# Reshaping a nanobody against a DUF2188 domain-containing protein

Our target is a DUF2188 domain-containing protein: MEHEETYHGHRIIVTTLQQAEGDWTSQAELLDSGRRIPVAGGSDNRYQSEEEARQAALSMAAGAIDRARISRGKP

Our starting binder is a nanobody, numbered sequentially along its chain: EVQLVESGGGTVQPGGSLRLSCEVSGTSFSIINMGWDRQAPGKQRELVATIFIGGSTNYADSVKGRFAISRDKDKNTVYLEMNNLKPEDTAVYYCDVFVFDEEVGEFRRSWGQGTQVTVSS

In silico complex, binder last:
């Protein structure tokens, strides 16, 4: 399943996948100038629901954005 | 709005231990995860550890096996147990929280004011 969220003007694409055991994994990508850029995070985690998996990937991508903003100072 | 109060920082010798605490309070938001960042002088702020409401955790490679994140289920308090501390762990440690803001319908991250951790002889 694919979900898109906008965060501080950045587009985040979250993909969730249900595993054979019934639990869920997720991945996040940033969409930047037509490119999908993978975001590392939570790599071994399994979640009991799609919503939990989606929110975890979103949070990790948002965190990467937030930390980059701090490193550059203010916009 | 979100309020964050950190405590537990200080100065220890290499190999020592510290426990950081952060209480999260306020209204009109739903917490997605809580965690800790750190920033050493001249370095970029980095993720240290995250705990999601469902109980899953994530750690920076540099702290795996030495730091443990946990939370109090009865209140919005997150802890970071830091063991086998090294001089490289010297930094300001910031509590952070990622929420869904119910008033505006947006995701947000908030940080505390930071607490100094110094590891030196």
């Amino acid at each position: 399943m694919e979900h898109e969220e906008t965060y501080h003007g950045h587009r985040i694409i979250v993909t969730t996948l249900q595993q054979a055991e019934g639990d869920w994994t997720s991945q996040a990508e940033l969409l930047d100038s037509g490119r999908r850029i993978p975001v590392a995070g939570g790599s071994d985690n399994r979640y009991q629901s799609e919503e939990e998996a989606r929110q975890a990937a979103l949070s990790m991508a948002a965190g990467a954005i937030d930390r980059a903003r701090i490193s550059r100072g203010k916009p | 709005e979100v309020q964050l109060v950190e405590s537990g920082g200080g100065t220890v010798q290499p190999g020592g231990s510290l426990r950081l605490s952060c209480e999260v309070s306020g209204t009109s938001f739903s917490i997605i995860n809580m965690g800790w960042d750190r920033q050493a002088p001249g370095k970029q702020r980095e993720l240290v550890a995250t705990i999601f409401i469902g109980g899953s955790t994530n750690y920076a490679d540099s702290v795996k096996g030495r730091f443990a994140i946990s939370r109090d289920k009865d209140k919005n308090t997150v802890y970071l147990e830091m063991n086998n501390l090294k001089p490289e762990d010297t930094a300001v440690y910031y509590c952070d929280v990622f929420v869904f803001d119910e008033e505006v319908g947006e995701f947000r991250r908030s940080w505390g004011q930071g607490t100094q951790v110094t590891v030196s002889s």

The target's site runs along a helical stretch from Glu52 to Ser71, flanked by Glu5 and Tyr7 on a strand and by loop residues between Gly41 and Tyr47. At the outset, the binder's CDR3 covers the strand and part of the helix, while CDR1, CDR2 and the framework add further contacts. Every structure and outcome we discuss comes from computation, with nothing measured by experiment.

## S56G and N58F

We begin in CDR2, where Ser56 grazes the target's Arg46 and Tyr47, and Asn58 grazes its Met60. The predicted binding call for S56G with N58F is a gain, and we keep both. Gly56 makes no steady contact, but Phe58 rests on the target's Gly41 and Met60. Covering that nonpolar patch plausibly helps, though the replacements are not tested separately.

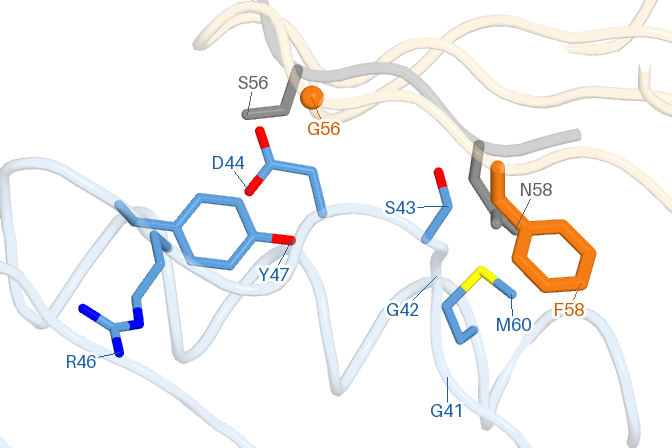
N58F and S56G near the target's Gly41, Tyr47 and Met60, with old side chains gray, new ones orange and target residues blue. Throughout, dashed lines are the polar contacts of just the one model drawn; the text goes by what most predictions agree on, which may be fewer bonds.

## F58N and E102L

Next, Phe58 reverts to asparagine, and CDR3's Glu102, which has no steady partner, becomes leucine. The pair is expected to weaken binding greatly. No reliable pose emerges. Losing the ring against the target's Met60 may matter, but Leu102 could share the blame.

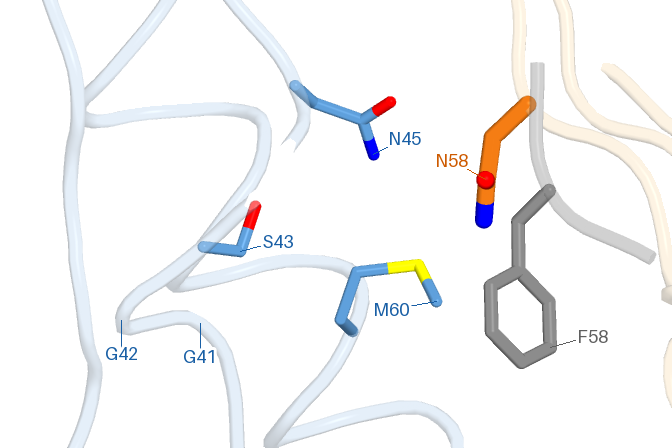
F58N beside the target's Gly41, Gly42 and Met60.

## F52V

Phe52, in CDR2, lies against the target's Ala56 and Met60. With F52V, the binder is expected to bind far less tightly. The model cannot place it with confidence, perhaps because, in this background, nothing compensates for the missing ring.

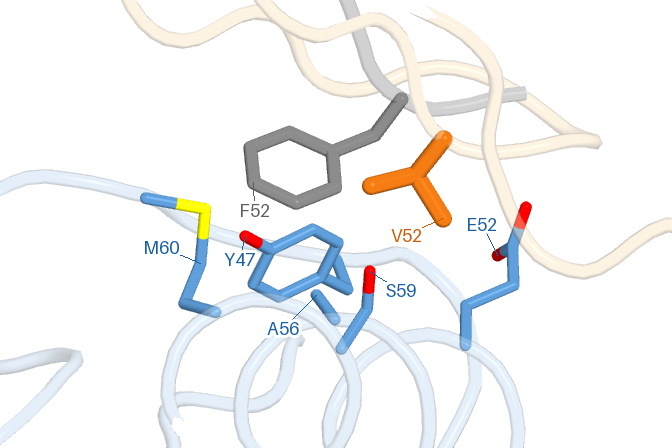
F52V near the target's Glu52, Ala56 and Met60.

## F52V, G54Y, F58K and F107M

This design replaces both CDR2 rings that meet the target's Met60, along with Gly54, which skims its Glu52, and CDR3's Phe107, which meets its Glu5 and Leu58. Introducing all four sharply lowers predicted affinity. The pose is uncertain, and removing three rings together probably sacrifices too much packing.

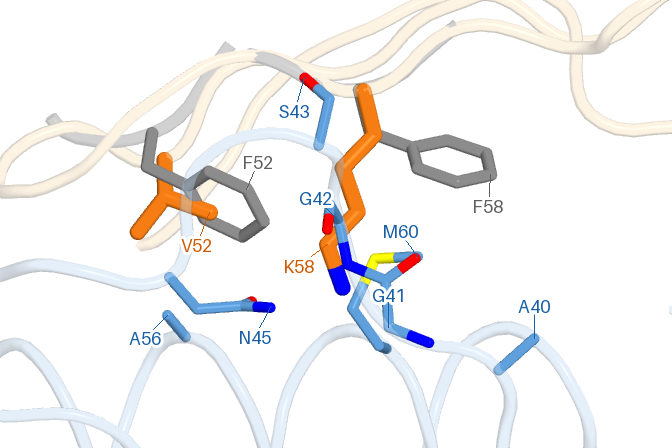
F52V and F58K laid onto the earlier pose, near the target's Gly41, Ala56 and Met60.

## G56V

Back in CDR2, Gly56 has no lasting contact with the target. The computed call for G56V is a gain, making this the best design so far. Valine packs against the target's Asn45 and Tyr47, apparently filling space that glycine leaves empty. Elsewhere, the binder's Leu47 reaches the target's Met60, and Phe98 reaches its Leu58.

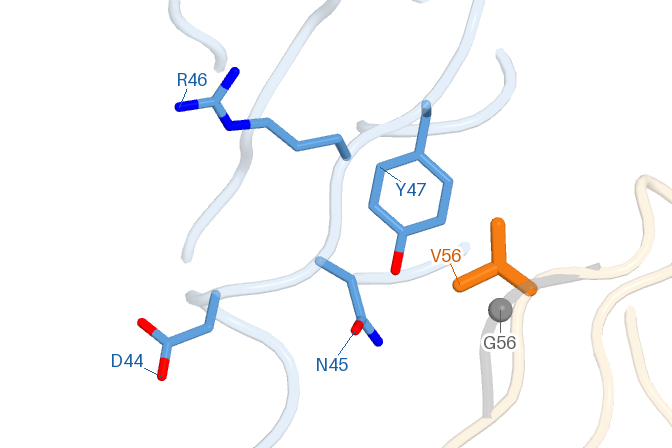
G56V beside the target's Asn45 and Tyr47.

## N33T, F52V, F107Y and R108H

In CDR1, Asn33 hydrogen-bonds to the target's Ser59. Phe52 covers its Ala56 and Met60, Phe107 meets its Glu5 and Leu58, and Arg108 brushes its Tyr7. Replacing these four is expected to improve binding, and all are carried forward.

Thr33 keeps the hydrogen bond and adds packing on Ser59. Val52 meets the target's Glu52, Tyr107 spans its Glu5, Tyr7 and Leu58, and His108 remains peripheral. Notice that F52V, costly earlier, now belongs to an improved design. Its effect seems to depend on the surrounding residues.

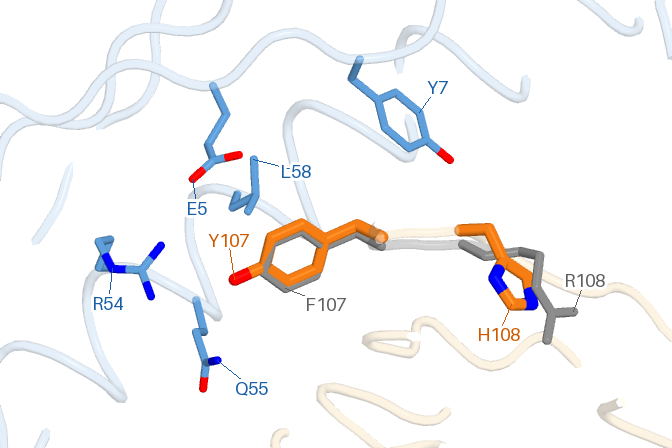
F107Y and R108H near the target's Glu5, Tyr7 and Leu58.

## V52W and Y107V

Now Val52, against the target's Glu52, grows to tryptophan, while Tyr107, across its Glu5, Tyr7 and Leu58, shrinks to valine. With both, the binder is expected to bind much less tightly. Without a dependable pose, we can only suspect crowding at one position or lost coverage at the other.

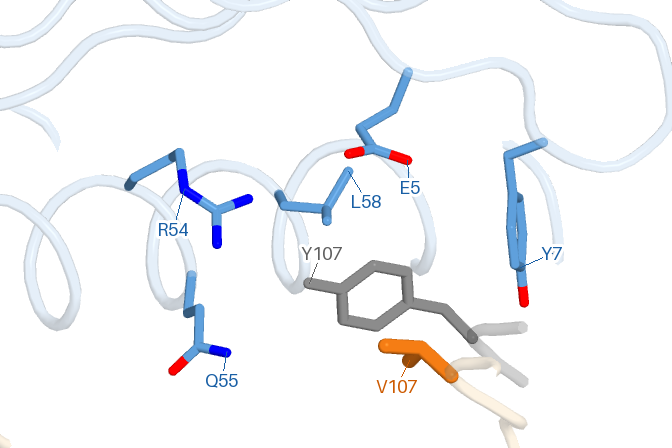
Y107V laid onto the earlier pose, near the target's Glu5, Tyr7 and Leu58.

## I32P and G54R

CDR1's Ile32 leans on the target's Gln55, and Gly54 skims its Glu52. Introducing I32P and G54R lowers predicted affinity steeply. No convincing complex forms in the model. Adding proline or removing glycine restricts the backbone, so either could distort its loop.

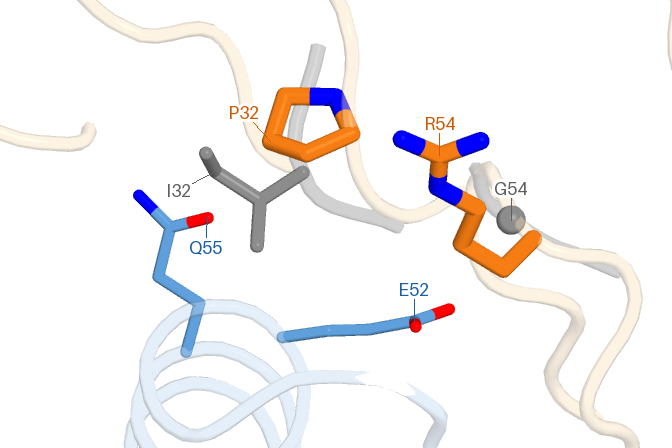
G54R and I32P laid onto the earlier pose, beside the target's Glu52 and Gln55.

## F98I

Phe98, in CDR3, sits among the target's Tyr7, Leu58, Ser59 and Ala62. The predicted call for F98I is a large loss. The binder's placement becomes uncertain. Isoleucine is hydrophobic too, so the ring's size and flat shape are probably what let it bridge strand and helix.

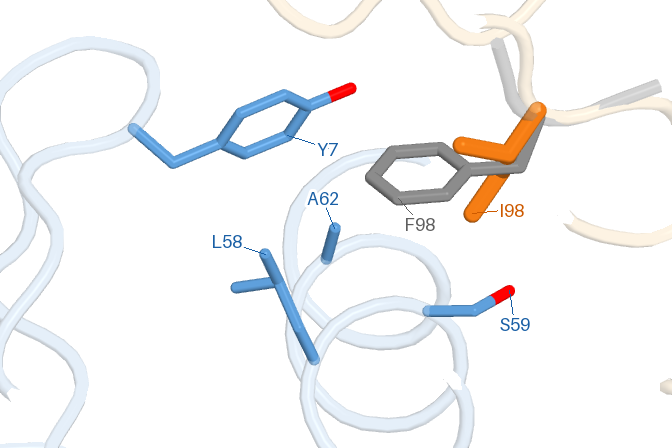
F98I among the target's Tyr7, Leu58, Ser59 and Ala62.

## Y107H

Here only Tyr107 changes, the ring covering the target's Glu5, Tyr7 and Leu58. Y107H is expected to weaken binding. Histidine hydrogen-bonds to the target's Glu5 and Gln55 and still packs on Leu58, but no longer on Tyr7. The new polar contacts apparently do not repay the smaller ring's reduced coverage.

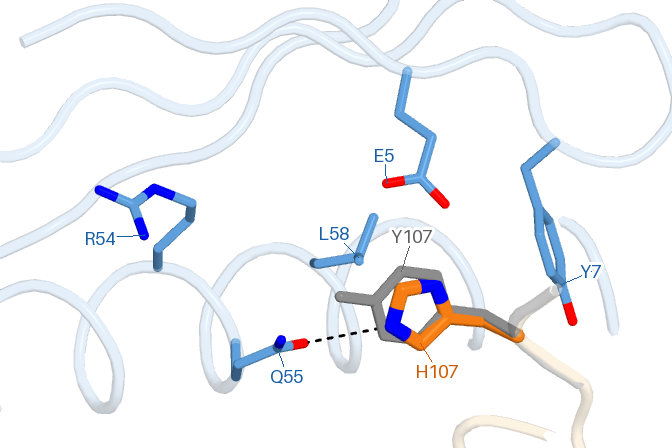
Y107H near the target's Glu5, Tyr7, Gln55 and Leu58.

## F58L and F98Y

Phe58 covers the target's Gly41, Gly42 and Met60, while Phe98 bridges its strand and helix. With F58L and F98Y, the binder is expected to bind far less tightly. The binder's Leu58 meets the target's Asn45 and Met60 but leaves the glycines, and Tyr98 keeps its predecessor's partners. Either lost packing on the loop or an awkwardly buried hydroxyl could be responsible.

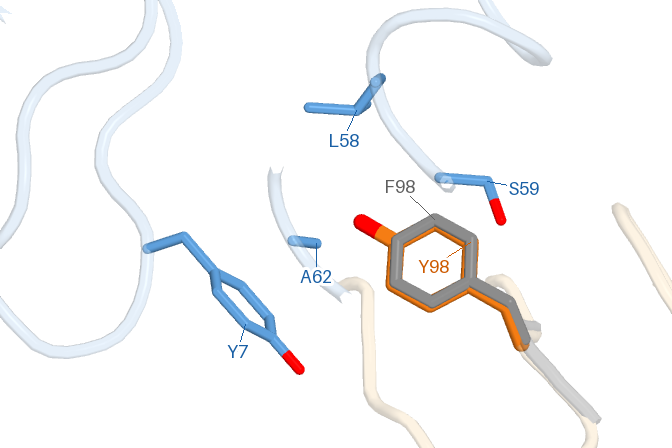
F98Y among the target's Tyr7, Leu58, Ser59 and Ala62.

## I32T and Y107M

Ile32 rests on the target's Gln55, and Tyr107 on its Glu5, Tyr7 and Leu58. Introducing I32T and Y107M markedly lowers computed affinity. No trustworthy pose results. Threonine offers less nonpolar surface and methionine lacks a rigid ring, so both may loosen the fit.

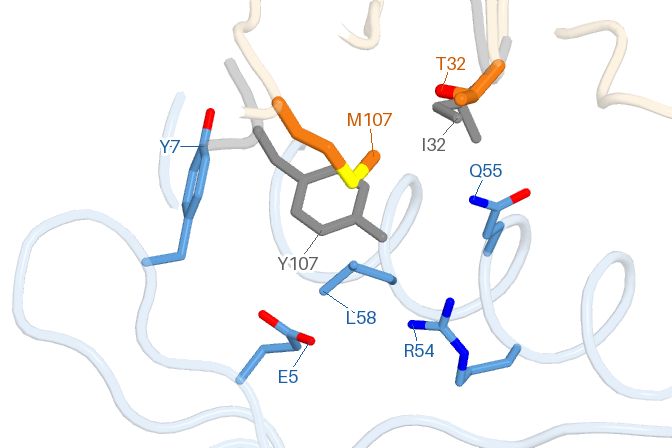
Y107M and I32T laid onto the earlier pose, near the target's Tyr7, Gln55 and Leu58.

## G55R, F58H, D96Q and R109M

The binder's Gly55 and Asp96 just reach the target's Glu52 and Arg67, respectively, and Phe58 covers its glycine pair and Met60. CDR3's Arg109 hydrogen-bonds to the target's Ser59 and forms a salt bridge with Asp66, despite the like charge of Arg67 nearby. The predicted call for replacing all four is a heavy loss.

Arg55 and Gln96 make only glancing contact, and His58 retains only Met60. Met109 meets the target's Gly63 and makes a backbone hydrogen bond with its Tyr7, but loses arginine's polar network. That is a plausible cost, though it is not isolated here.

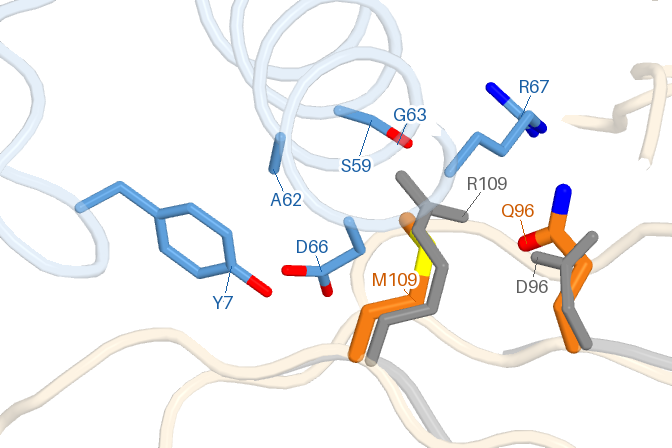
R109M and D96Q near the target's Ser59, Asp66 and Arg67.

## F58Y, D96M, F98Y and R109K

This design adds hydroxyls to Phe58, on the target's loop, and Phe98, beside its Tyr7. It also replaces Asp96, near the target's Arg67, and Arg109, the partner of its Ser59 and Asp66. The combination is expected to weaken binding severely. The pose is unresolved. Lysine keeps the charge but may not reproduce arginine's hydrogen bonds, and the other replacements could also contribute.

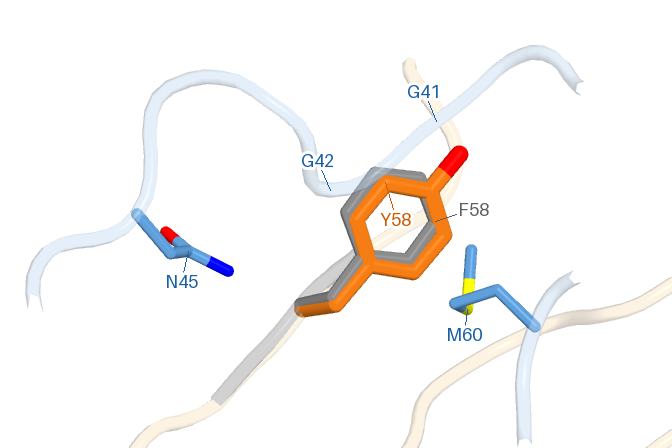
F58Y laid onto the earlier pose, beside the target's Gly41, Gly42 and Met60.

## T33N, Y107F, H108R and R109F

Three residues revert: Thr33, on the target's Ser59, and Tyr107 and His108, by its Tyr7. Arg109, paired with the target's Asp66, becomes phenylalanine. With these replacements, the binder is expected to bind much less tightly. We get no credible pose. Phenylalanine cannot form the salt bridge, but the reversions may matter as well.

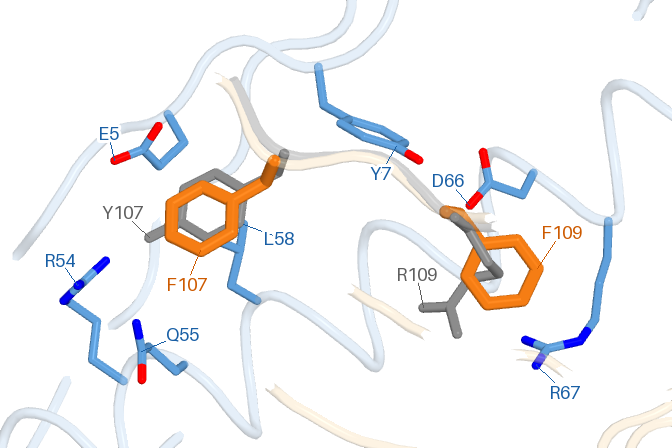
Y107F and R109F laid onto the earlier pose, near the target's Tyr7, Leu58 and Asp66.

## Y107F

Now we remove just the hydroxyl from Tyr107, which lies on the target's Glu5, Tyr7 and Leu58. Introducing Y107F greatly lowers predicted affinity. Phenylalanine keeps all three partners, while the binder's distant Phe58 slips off the target's Gly41 and Gly42. The hydroxyl may help set the binder's orientation, but the local contacts do not explain so large a drop.

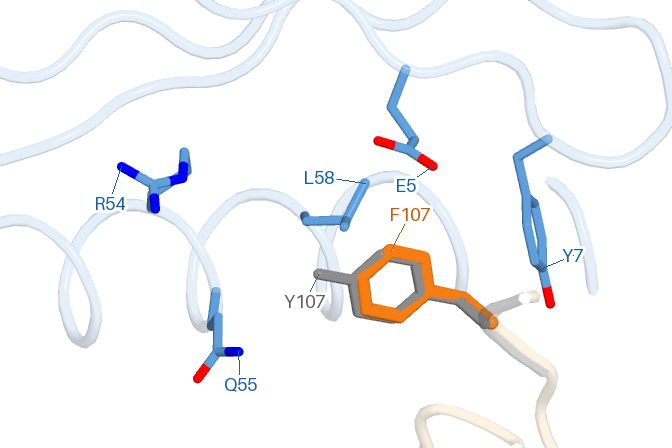
Y107F against the target's Glu5, Tyr7 and Leu58.

## V52F and F58N

Val52, on the target's Glu52, and Phe58, on its Gly41, Gly42 and Met60, return to their starting identities. The computed call for this pair is a loss. Phe52 regains the target's Ala56 and Met60, while Asn58 only brushes the loop and Met60. A ring at position 52 seemingly cannot substitute for one at 58.

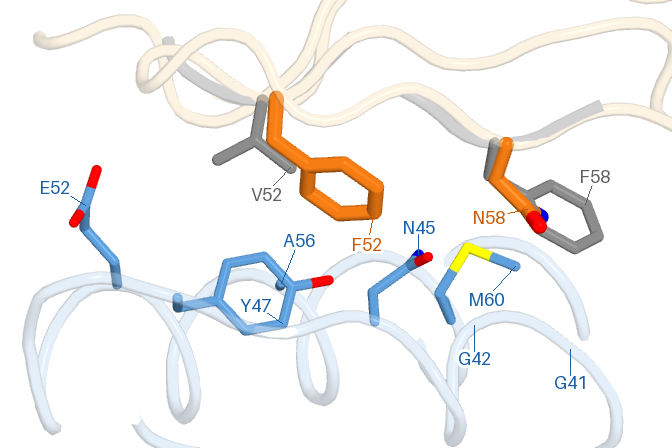
V52F and F58N near the target's Gly41, Gly42, Glu52, Ala56 and Met60.

## I32R and Y107R

Arginine replaces both Ile32, on the target's Gln55, and Tyr107, on its Glu5, Tyr7 and Leu58. The pair is expected to weaken binding drastically. The model finds no secure placement. Although the target's Glu5 offers an opposite charge, long, charged side chains probably suit these packing positions poorly.

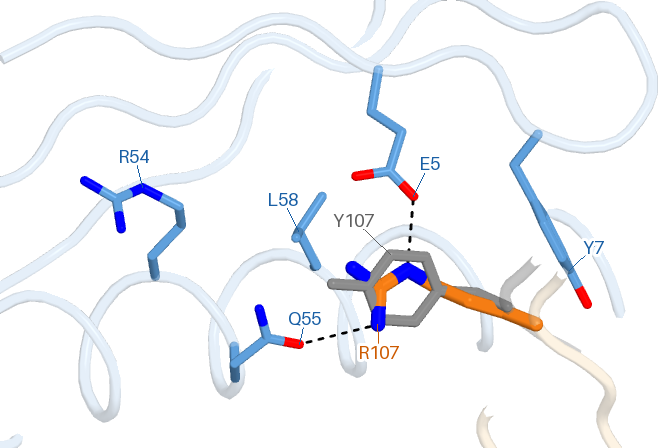
Y107R laid onto the earlier pose, near the target's Glu5, Tyr7 and Leu58.

## What this target wants

The best design overall carries N33T, F52V, S56V, N58F, F107Y and R108H. Its modelled interface is confident, and it is predicted to bind far better than the starting nanobody.

Here is its sequence: EVQLVESGGGTVQPGGSLRLSCEVSGTSFSIITMGWDRQAPGKQRELVATIVIGGVTFYADSVKGRFAISRDKDKNTVYLEMNNLKPEDTAVYYCDVFVFDEEVGEYHRSWGQGTQVTVSS

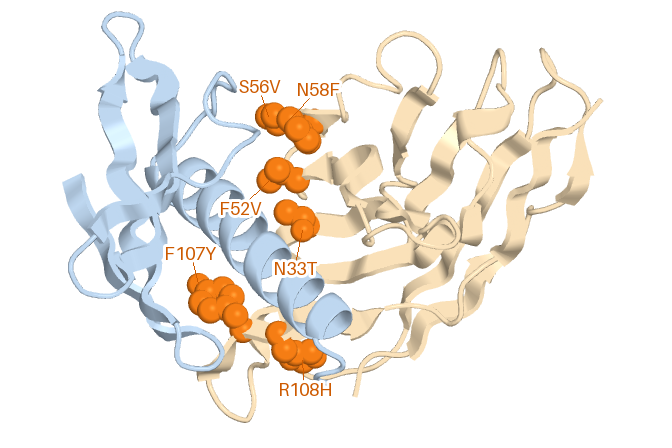
The final complex, with the target pale blue, the binder pale orange and side chains that differ from the start as orange spheres.

The predictions favor two aromatic rings in CDR3: Phe98 between the target's Tyr7 and its helix, and Tyr107 over its Glu5, Tyr7 and Leu58. Single replacements support both. In CDR2, they favor a compact valine at 56 against the target's Asn45 and Tyr47 and, on evidence from combined replacements, phenylalanine at 58 over its glycine pair and Met60. Valine at 52 is accepted only in the company of other changes.

Around this core, the favored design keeps Ile32 on the target's Gln55, Thr33 and Arg109 hydrogen-bonded to its Ser59, and salt bridges from Arg109 to Asp66 and from framework Asp37 to Arg67. Framework Arg45 and Trp111 cover the target's Ile70.

The predictions discourage shrinking the rings at 58, 98 and 107, trading their packing for polar contacts, or giving up Arg109. They also counsel care with conservative replacements, since even removing the hydroxyl from Tyr107 is expected to cost a great deal.